# A nanobody against translation initiation factor SUI1

A methionine flanked by acidic residues marks one helix of translation initiation factor SUI1 from Pleistophoridae. Its flexible, nonpolar side chain lay at the center of the site addressed by the nanobody described here. All structures and binding effects were computed, and only experiments could confirm them.

Target sequence: MSHELTPMDNEKQIHVRIQQIYGKKKVTTITGIEDEMITDILKELRRKLSCGGNLSKDKKVVQLQGDYSFSIGDVLGRMLGDVKIVVHGKK

Starting nanobody: QVQLVESGGGLVQPGRSLRLSCAASGYTSIIFLMAWYRQAPGKQRELVASITYGGSTKYADSVKGRFTISRDNGKNTVYLQMNSLKPEDTAVYYCNVRPGDYWGQGTQVTVSS

Backbone model:
């Protein structure tokens, strides 16, 4: 119960992480997108970035094929407007 | 700047129908989700229905089978067809669009015999 009131939990945030999965291949994972929009946002991301991608089984996580850490903040910002986007592991 | 203009509310007898409309202007990206909420006096605002850009819908249990949400993506307009209206449906109905969480001014629906 108390963990829901931490500073990180007070604001809706989109989190982006880059993960190396197999060999040198990387994926970009995006969490924090609302359930109702996530399927359509995946479709638009695949179109704008010309990449493959899927949803996790629970439909909470977008996974894009490739490392989009450089561009993803701008793309999501234009699509989602005034939302905080945190790209982890890149500076 | 984003503006939402609702219309179609009014006073009707139980069992009658109303159709609400909400047009969004000034929205330059895709509206991924459009929704209708309602708020009766002294109660919390509740989701009535929502519809995604791809056409998937959700309804509150209290309105299933009576209300139908639809949207026209070319006009950025969402509709709520409200059939078999009951006194319990009396509320201010608000249009909401996301991302951005923009709200309309609300339109009153009153169902009274």
């Amino acid at each position: 119960m108390s963990h829901e009131l931490t500073p990180m939990d007070n604001e809706k945030q989109i989190h982006v992480r880059i993960q190396q999965i197999y060999g040198k291949k990387k994926v970009t994972t995006i969490t924090g997108i609302e359930d109702e929009m996530i399927t359509d946002i995946l479709k638009e991301l695949r179109r704008k970035l010309s990449c493959g991608g899927n949803l996790s089984k629970d439909k909470k996580v977008v996974q894009l094929q490739g490392d989009y850490s450089f561009s993803i903040g701008d793309v999501l910002g234009r699509m989602l407007g005034d939302v905080k986007i945190v790209v982890h592991g890149k500076k | 700047q984003v503006q939402l203009v609702e219309s179609g509310g009014g006073l009707v007898q139980p069992g009658r129908s109303l159709r609400l409309s909400c047009a969004a202007s000034g929205y330059t990206s895709i509206i991924f989700l459009m929704a209708w909420y309602r708020q009766a006096p002294g109660k919390q605002r509740e989701l009535v229905a929502s519809i995604t850009y791809g056409g998937s819908t959700k309804y509150a249990d209290s309105v299933k089978g009576r209300f139908t949400i639809s949207r026209d993506n070319g006009k950025n307009t969402v509709y709520l067809q409200m059939n078999s209206l009951k006194p319990e449906d009396t509320a201010v109905y608000y249009c909401n669009v996301r991302p951005g969480d923009y709200w309309g001014q609300g339109t009153q629906v009153t169902v009274s015999s």

Numbering runs sequentially along each chain, without an antibody scheme. Initially, the target's methionine, M37, touched the binder's F32 and L33 in CDR1 and P99 in CDR3. Nearby, binder I30, G54 and R98 met target E44, D40 and E34, respectively. Each step mutated the parent sequence, meaning the best nanobody so far, and was compared with it.

## Step 1. Positions 32 and 54

The opening mutations were F to M at position 32 and G to N at position 54. F32 had rested against target M37, D40, I41, E44 and M79, while the backbone of G54, in CDR2, hydrogen-bonded to D40.

The pair was predicted to be severely damaging, and no reliable binding geometry emerged. Losing the ring or glycine's backbone freedom could each have been responsible.

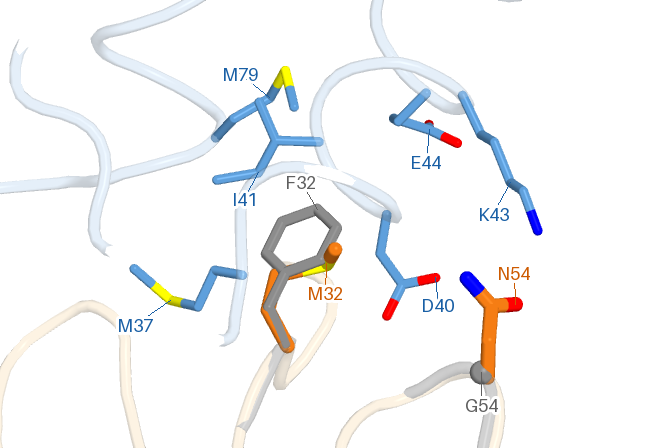
F to M at position 32 and G to N at position 54, overlaid on the parent pose, with old side chains gray, new ones orange and target residues, including M37, D40 and M79, blue. Here and below, any dashes link polar atoms that lie close in one sampled model; the discussion ignores those that don't recur across predictions.

## Step 2. Positions 33 and 98

L to S at position 33 accompanied R to N at position 98. The leucine had touched target E36 and M37, and the arginine had formed a salt bridge with E34.

These mutations were predicted to impair binding greatly. The nanobody could not be placed with confidence, perhaps because it had given up both nonpolar packing and a charge pair.

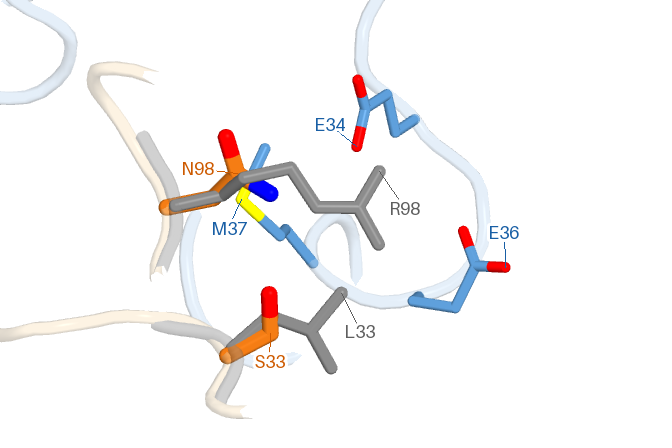
L to S at position 33 and R to N at position 98, overlaid on the parent pose near target E34, E36 and M37.

## Step 3. Position 98

R to L at position 98 altered only the CDR3 arginine that lay against target E34 and paired with its charge.

This was predicted to be highly damaging, leaving no dependable pose. Leucine cannot pair with a carboxylate, which suggested that the salt bridge mattered.

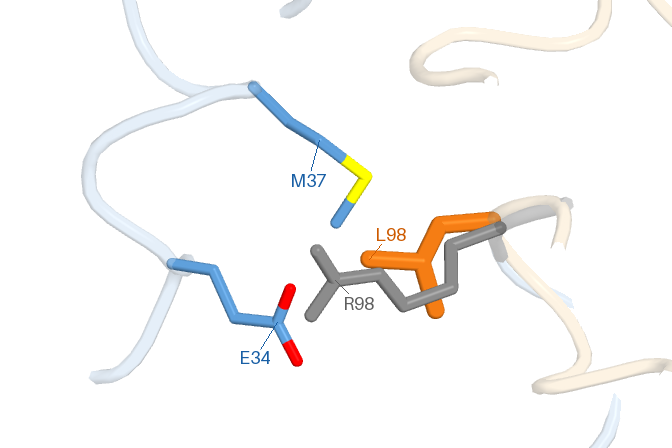
R to L at position 98, overlaid on the parent pose near target E34 and M37.

## Step 4. Positions 52 and 53

CDR2 received T to S at position 52 and Y to V at position 53. The threonine had only grazed target E36 and D40, and the tyrosine had brushed D40.

The combination was predicted to be advantageous and became the parent sequence. S52 hydrogen-bonded to target D40, and V53 packed against the same residue. Smaller side chains may have let the loop settle around the aspartate, although neither mutation could be credited alone.

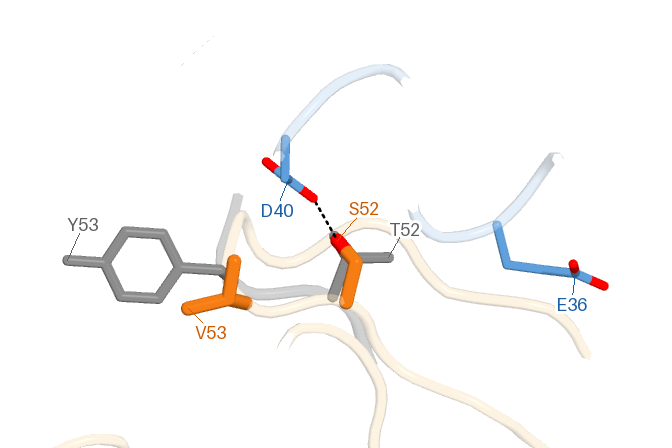
T to S at position 52 and Y to V at position 53, beside target E36 and D40.

## Step 5. Position 99

P to I at position 99 replaced a CDR3 proline that, in the new parent sequence, leaned on target L80.

The mutation was predicted to impair binding. In a shifted pose, isoleucine reached target M37, L80 and V83, while binder F32, K58 and Y102 gained contacts with L80, E36 and D82, respectively. These gains did not explain the result; proline's restraint on the loop may have been worth more.

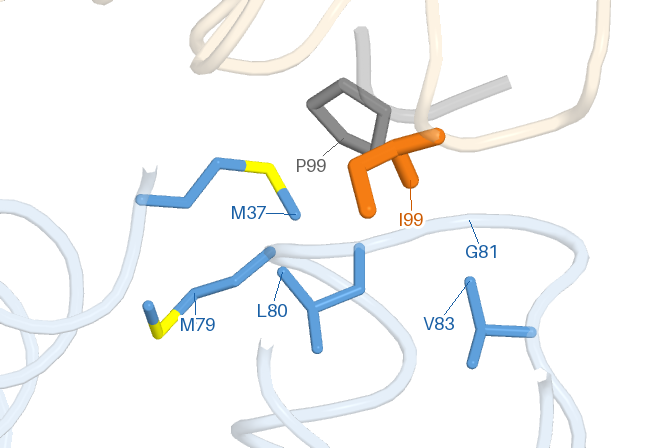
P to I at position 99, with target M37, L80 and V83.

## Step 6. Position 98

R to D at position 98 reversed the charge of the residue paired with target E34.

The reversal was predicted to be severely damaging, and no credible complex resulted. An attraction had probably become a repulsion between carboxylates.

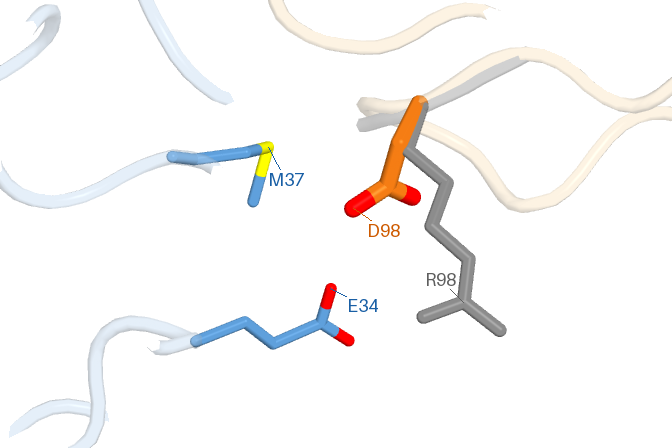
R to D at position 98, overlaid on the parent pose near target E34 and M37.

## Step 7. Position 101

D to L at position 101 changed a CDR3 residue with no lasting target contact.

It was predicted to be tolerated, but offered no clear gain and was not kept. Leucine likewise found no steady partner, which probably explained the indifference. The pose nevertheless moved, bringing binder R45 against target T6 and ending the packing of binder R98 against E34.

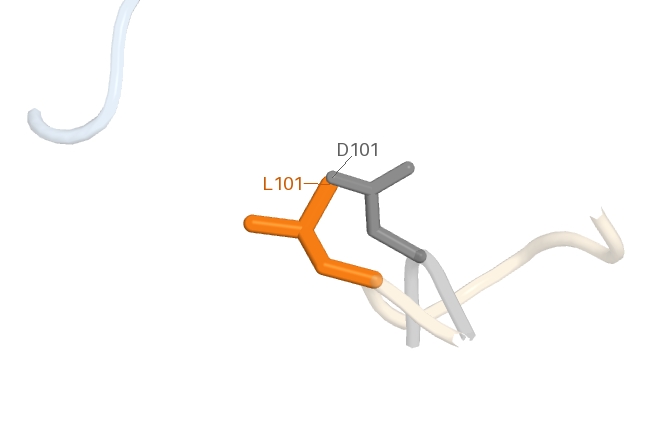
D to L at position 101, with the old binder overlaid on the new pose and no target residue close enough to draw.

## Step 8. Position 98

R to W at position 98 put a large aromatic group in place of target E34's salt-bridge partner.

Binding was predicted to be greatly impaired. The nanobody shifted, with tryptophan lying against target M8, M37, I41, L80 and V83, and binder F32 reaching L80. Broad nonpolar contact apparently could not replace the charge pair.

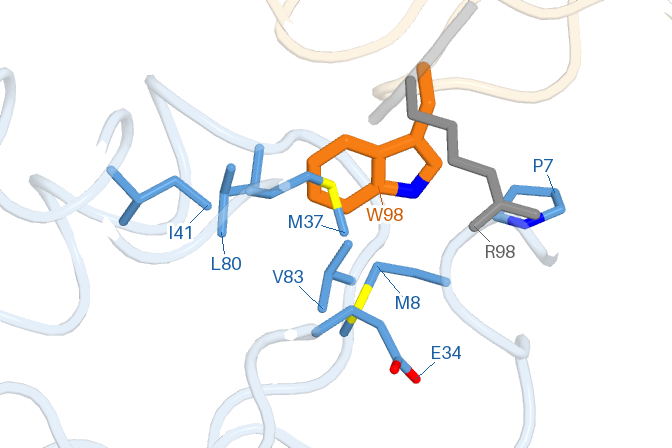
R to W at position 98, with target M8, E34, M37, I41, L80 and V83.

## Step 9. Position 30

In CDR1, I to L at position 30 rearranged a side chain that rested on target E44.

The exchange was predicted to be damaging. Leucine only skimmed E44. Since the two residues are isomers, the fit probably depended on shape, with isoleucine branching closer to the backbone.

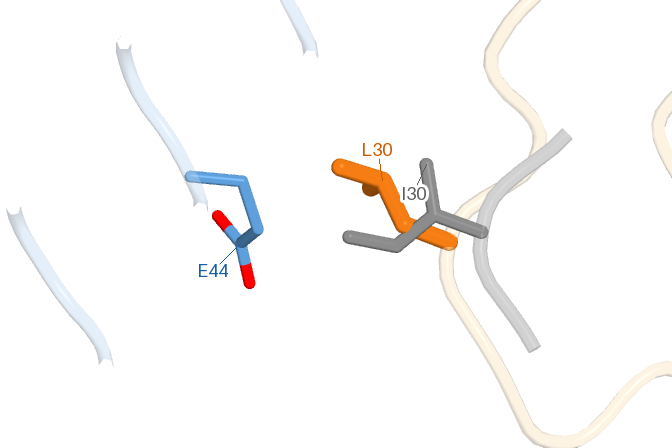
I to L at position 30, beside target E44.

## Step 10. Positions 32 and 101

F to L at position 32 was combined with D to L at position 101. The ring had spanned target M37, D40, I41, E44 and M79, whereas the aspartate had no regular partner.

Together they were predicted to be highly damaging, and the binding geometry became uncertain. Because the mutation at 101 had been tolerated alone, suspicion fell on the loss of the ring.

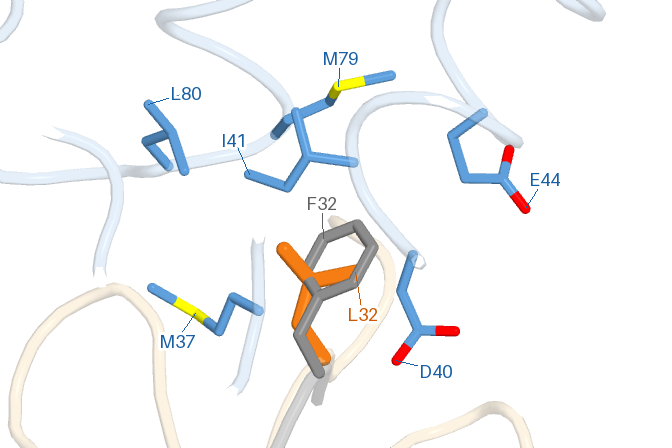
F to L at position 32, with target M37, D40, I41, E44, M79 and L80.

## Step 11. Position 54

G to L at position 54 added bulk to CDR2 where glycine now made only glancing contact with target D40.

The mutation was predicted to impair binding severely. Yet leucine packed against target D40 and K43, binder S29 and F32 reached L80, and binder I30 formed a backbone hydrogen bond with M79. The contacts did not account for the loss; the turn may have needed glycine's small size or flexibility.

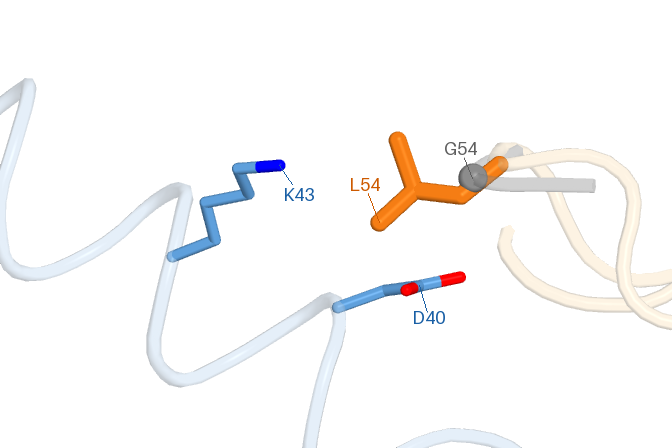
G to L at position 54, beside target D40 and K43.

## Step 12. Positions 53 and 99

V to K at position 53 came with P to W at position 99. The valine had lain against target D40 and the proline against L80.

This pair was predicted to be very damaging and yielded no trustworthy pose. Replacing proline with a bulky ring may have distorted CDR3, but the lysine's effect could not be separated out.

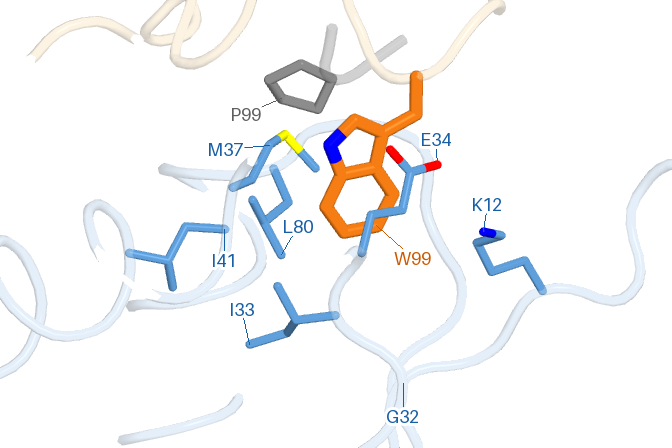
P to W at position 99, overlaid on the parent pose near target E34, M37, I41 and L80.

## Step 13. Position 98

R to F at position 98 exchanged the arginine facing target E34 for an uncharged ring.

This was predicted to impair binding, though less than the earlier replacements there. The pose moved, phenylalanine met target M37, L80 and V83, and binder F32 gained L80. The ring perhaps suited this patch better than leucine or tryptophan, partly offsetting the lost salt bridge.

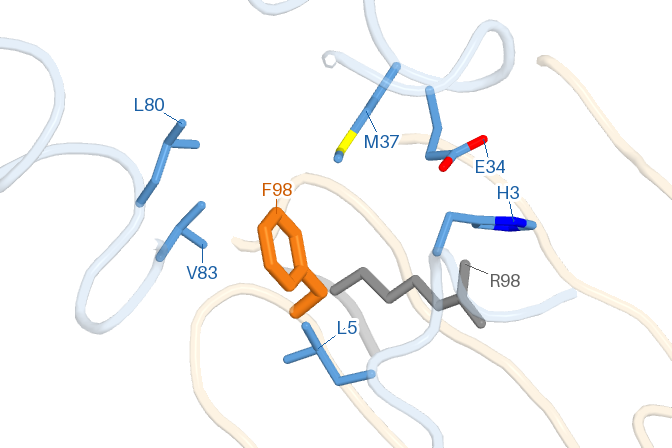
R to F at position 98, with target E34, M37, L80 and V83.

## Step 14. Position 54

G to R at position 54 introduced a long, positive side chain where glycine had lightly touched target D40.

It was predicted to be damaging. Arginine packed against D40 and formed a salt bridge with it, but also approached the like charge of target K43. As with leucine, giving up glycine seemed costly, although the charge pair may have softened the penalty.

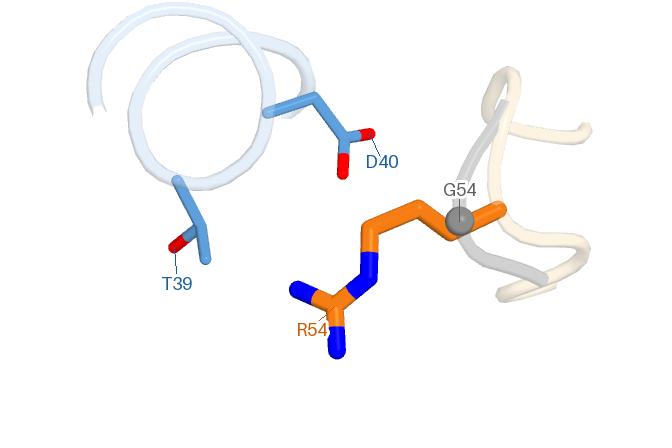
G to R at position 54, beside target T39 and D40.

## Step 15. Position 99

P to F at position 99 placed an aromatic side chain where proline had met target L80.

The mutation was predicted to be strongly damaging. Phenylalanine contacted target I14, M37, L80 and V83, and binder F32 reached L80, but binder R98 no longer packed against E34. Again, the loop shape set by proline appeared more valuable than added contact.

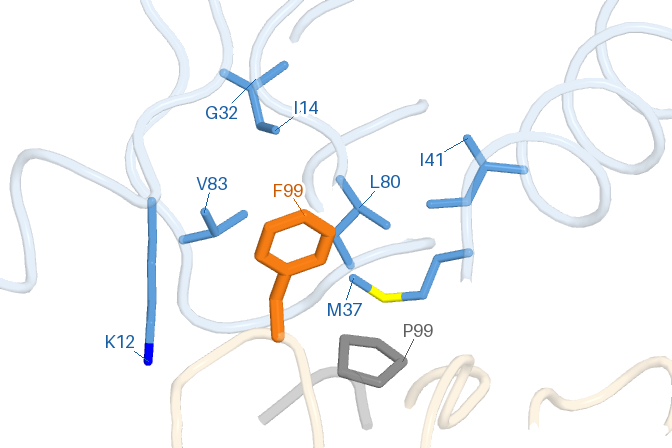
P to F at position 99, with target I14, M37, L80 and V83.

## Step 16. Position 53

V to L at position 53 lengthened the CDR2 side chain lying against target D40.

This was predicted to improve binding and was carried forward. L53 kept the packing and added a hydrogen bond from its backbone to D40. In CDR1, S29 and F32 reached target L80, and I30 formed a backbone-to-backbone hydrogen bond with M79. Those CDR1 gains had also accompanied the damaging step 11, so a better fit at D40 was the likelier explanation.

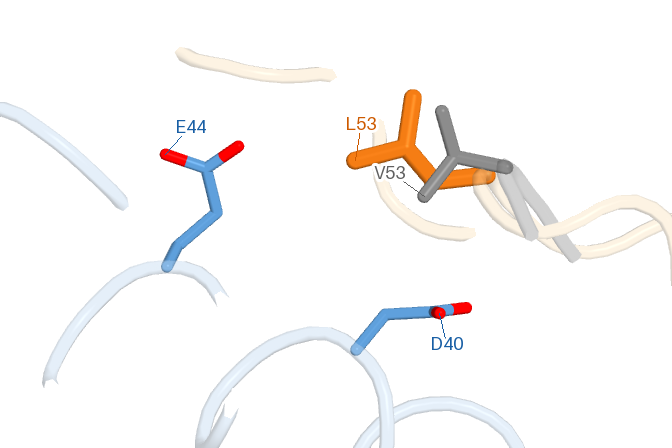
V to L at position 53, beside target D40 and E44.

## Step 17. Position 32

F to L at position 32 was now made alone. The ring had been touching target M37, D40, I41, E44, M79 and L80.

Binding was predicted to be severely impaired, with no convincing placement of the nanobody. Leucine, though nonpolar, probably lacked the broad, flat surface needed to span these helices.

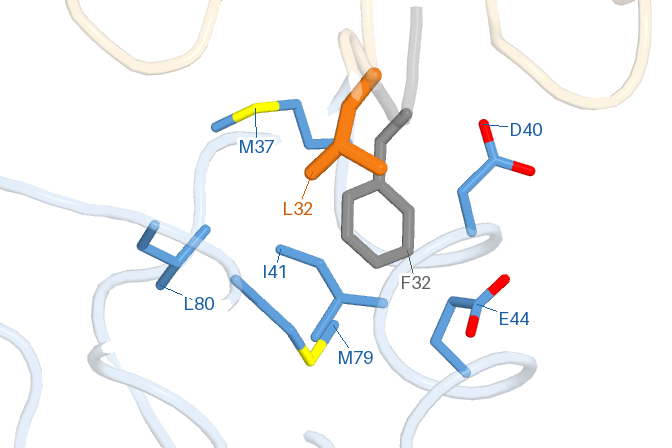
F to L at position 32, with target M37, D40, I41, E44, M79 and L80.

## Step 18. Position 30

I to V at position 30 trimmed one carbon from a residue that packed against target E44 and shared a backbone hydrogen bond with M79.

The mutation was predicted to be highly damaging. The pose shifted, valine merely brushed M79, and binder S29 and P99 lost contact with target L80 and V83, respectively. Taken with step 9, this suggested that both the length and the branching of isoleucine mattered.

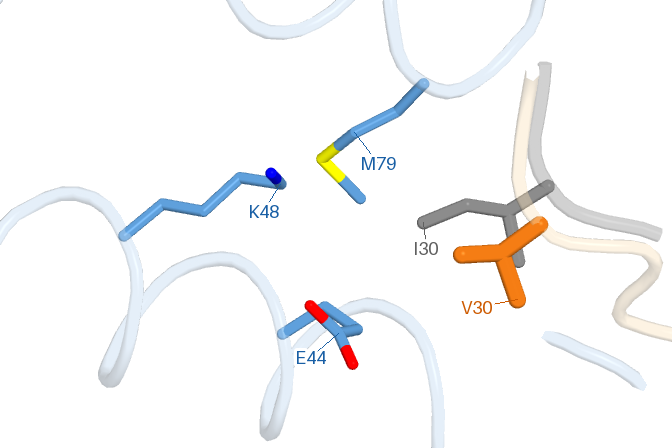
I to V at position 30, with target E44, K48 and M79.

## Step 19. Position 29

S to G at position 29 removed the side chain of a CDR1 residue resting on target L80.

The mutation was predicted to be advantageous and was kept. Glycine made only faint contact with target R78 and M79, so the contacts offered no clear explanation. It may have relaxed the backbone beside binder I30, or spared a hydroxyl an unfavorable nonpolar setting.

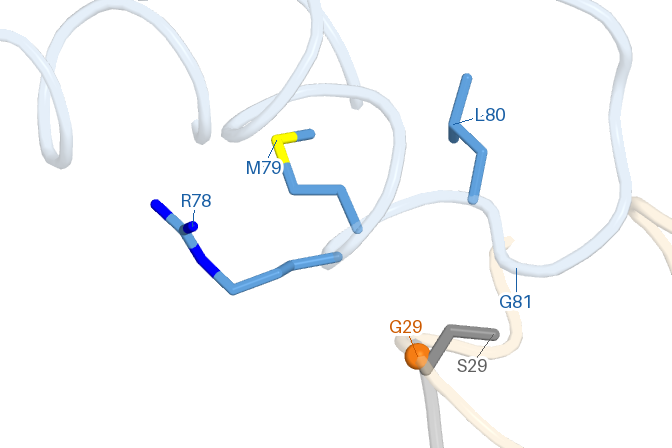
S to G at position 29, with target R78, M79, L80 and G81.

## What the predictions favored

The best design came from step 19 and was predicted to bind far better than the starting nanobody. It carried S to G at position 29, T to S at position 52 and, by way of valine, Y to L at position 53.

Final nanobody: QVQLVESGGGLVQPGRSLRLSCAASGYTGIIFLMAWYRQAPGKQRELVASISLGGSTKYADSVKGRFTISRDNGKNTVYLQMNSLKPEDTAVYYCNVRPGDYWGQGTQVTVSS

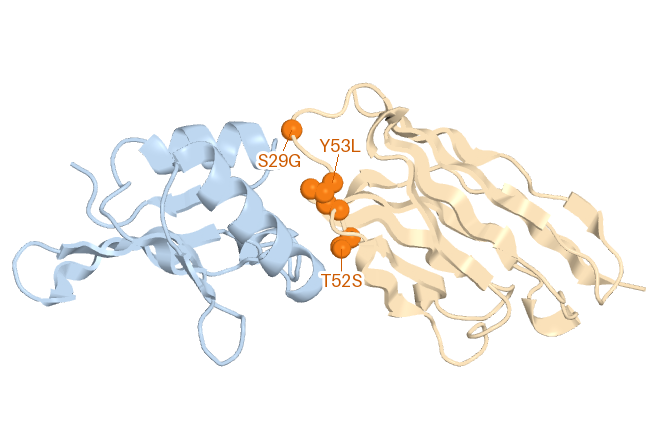
The whole final complex, with the target pale blue, the binder pale orange and side chains that differ from the start as orange spheres.

The predictions favored a closely fitted nonpolar center. Binder F32 laid an aromatic ring across target M37, I41, M79 and L80, while I30 supplied the preferred shape against E44 and a backbone hydrogen bond to M79. A compact, rigid proline at 99 covered target M37, L80 and V83. Binder L33 also touched M37, but was never mutated alone.

Around that center, the predictions favored polar partners for the target's acids, notably arginine at 98 for E34. Target D40 was best served by serine at 52, leucine at 53 and glycine at 54, which offered a hydroxyl, packing and backbone hydrogen bonds. Binder K58 paired with target E36 and binder Y102 hydrogen-bonded to D82, though neither was varied. Glycine was preferred to serine at 29, and position 101 tolerated leucine.

The changes to avoid, by these predictions, were removing the positive charge at 98 or the ring at 32, reshaping the isoleucine at 30, and adding bulk at 54 or 99, even where the larger side chain touched more of the target.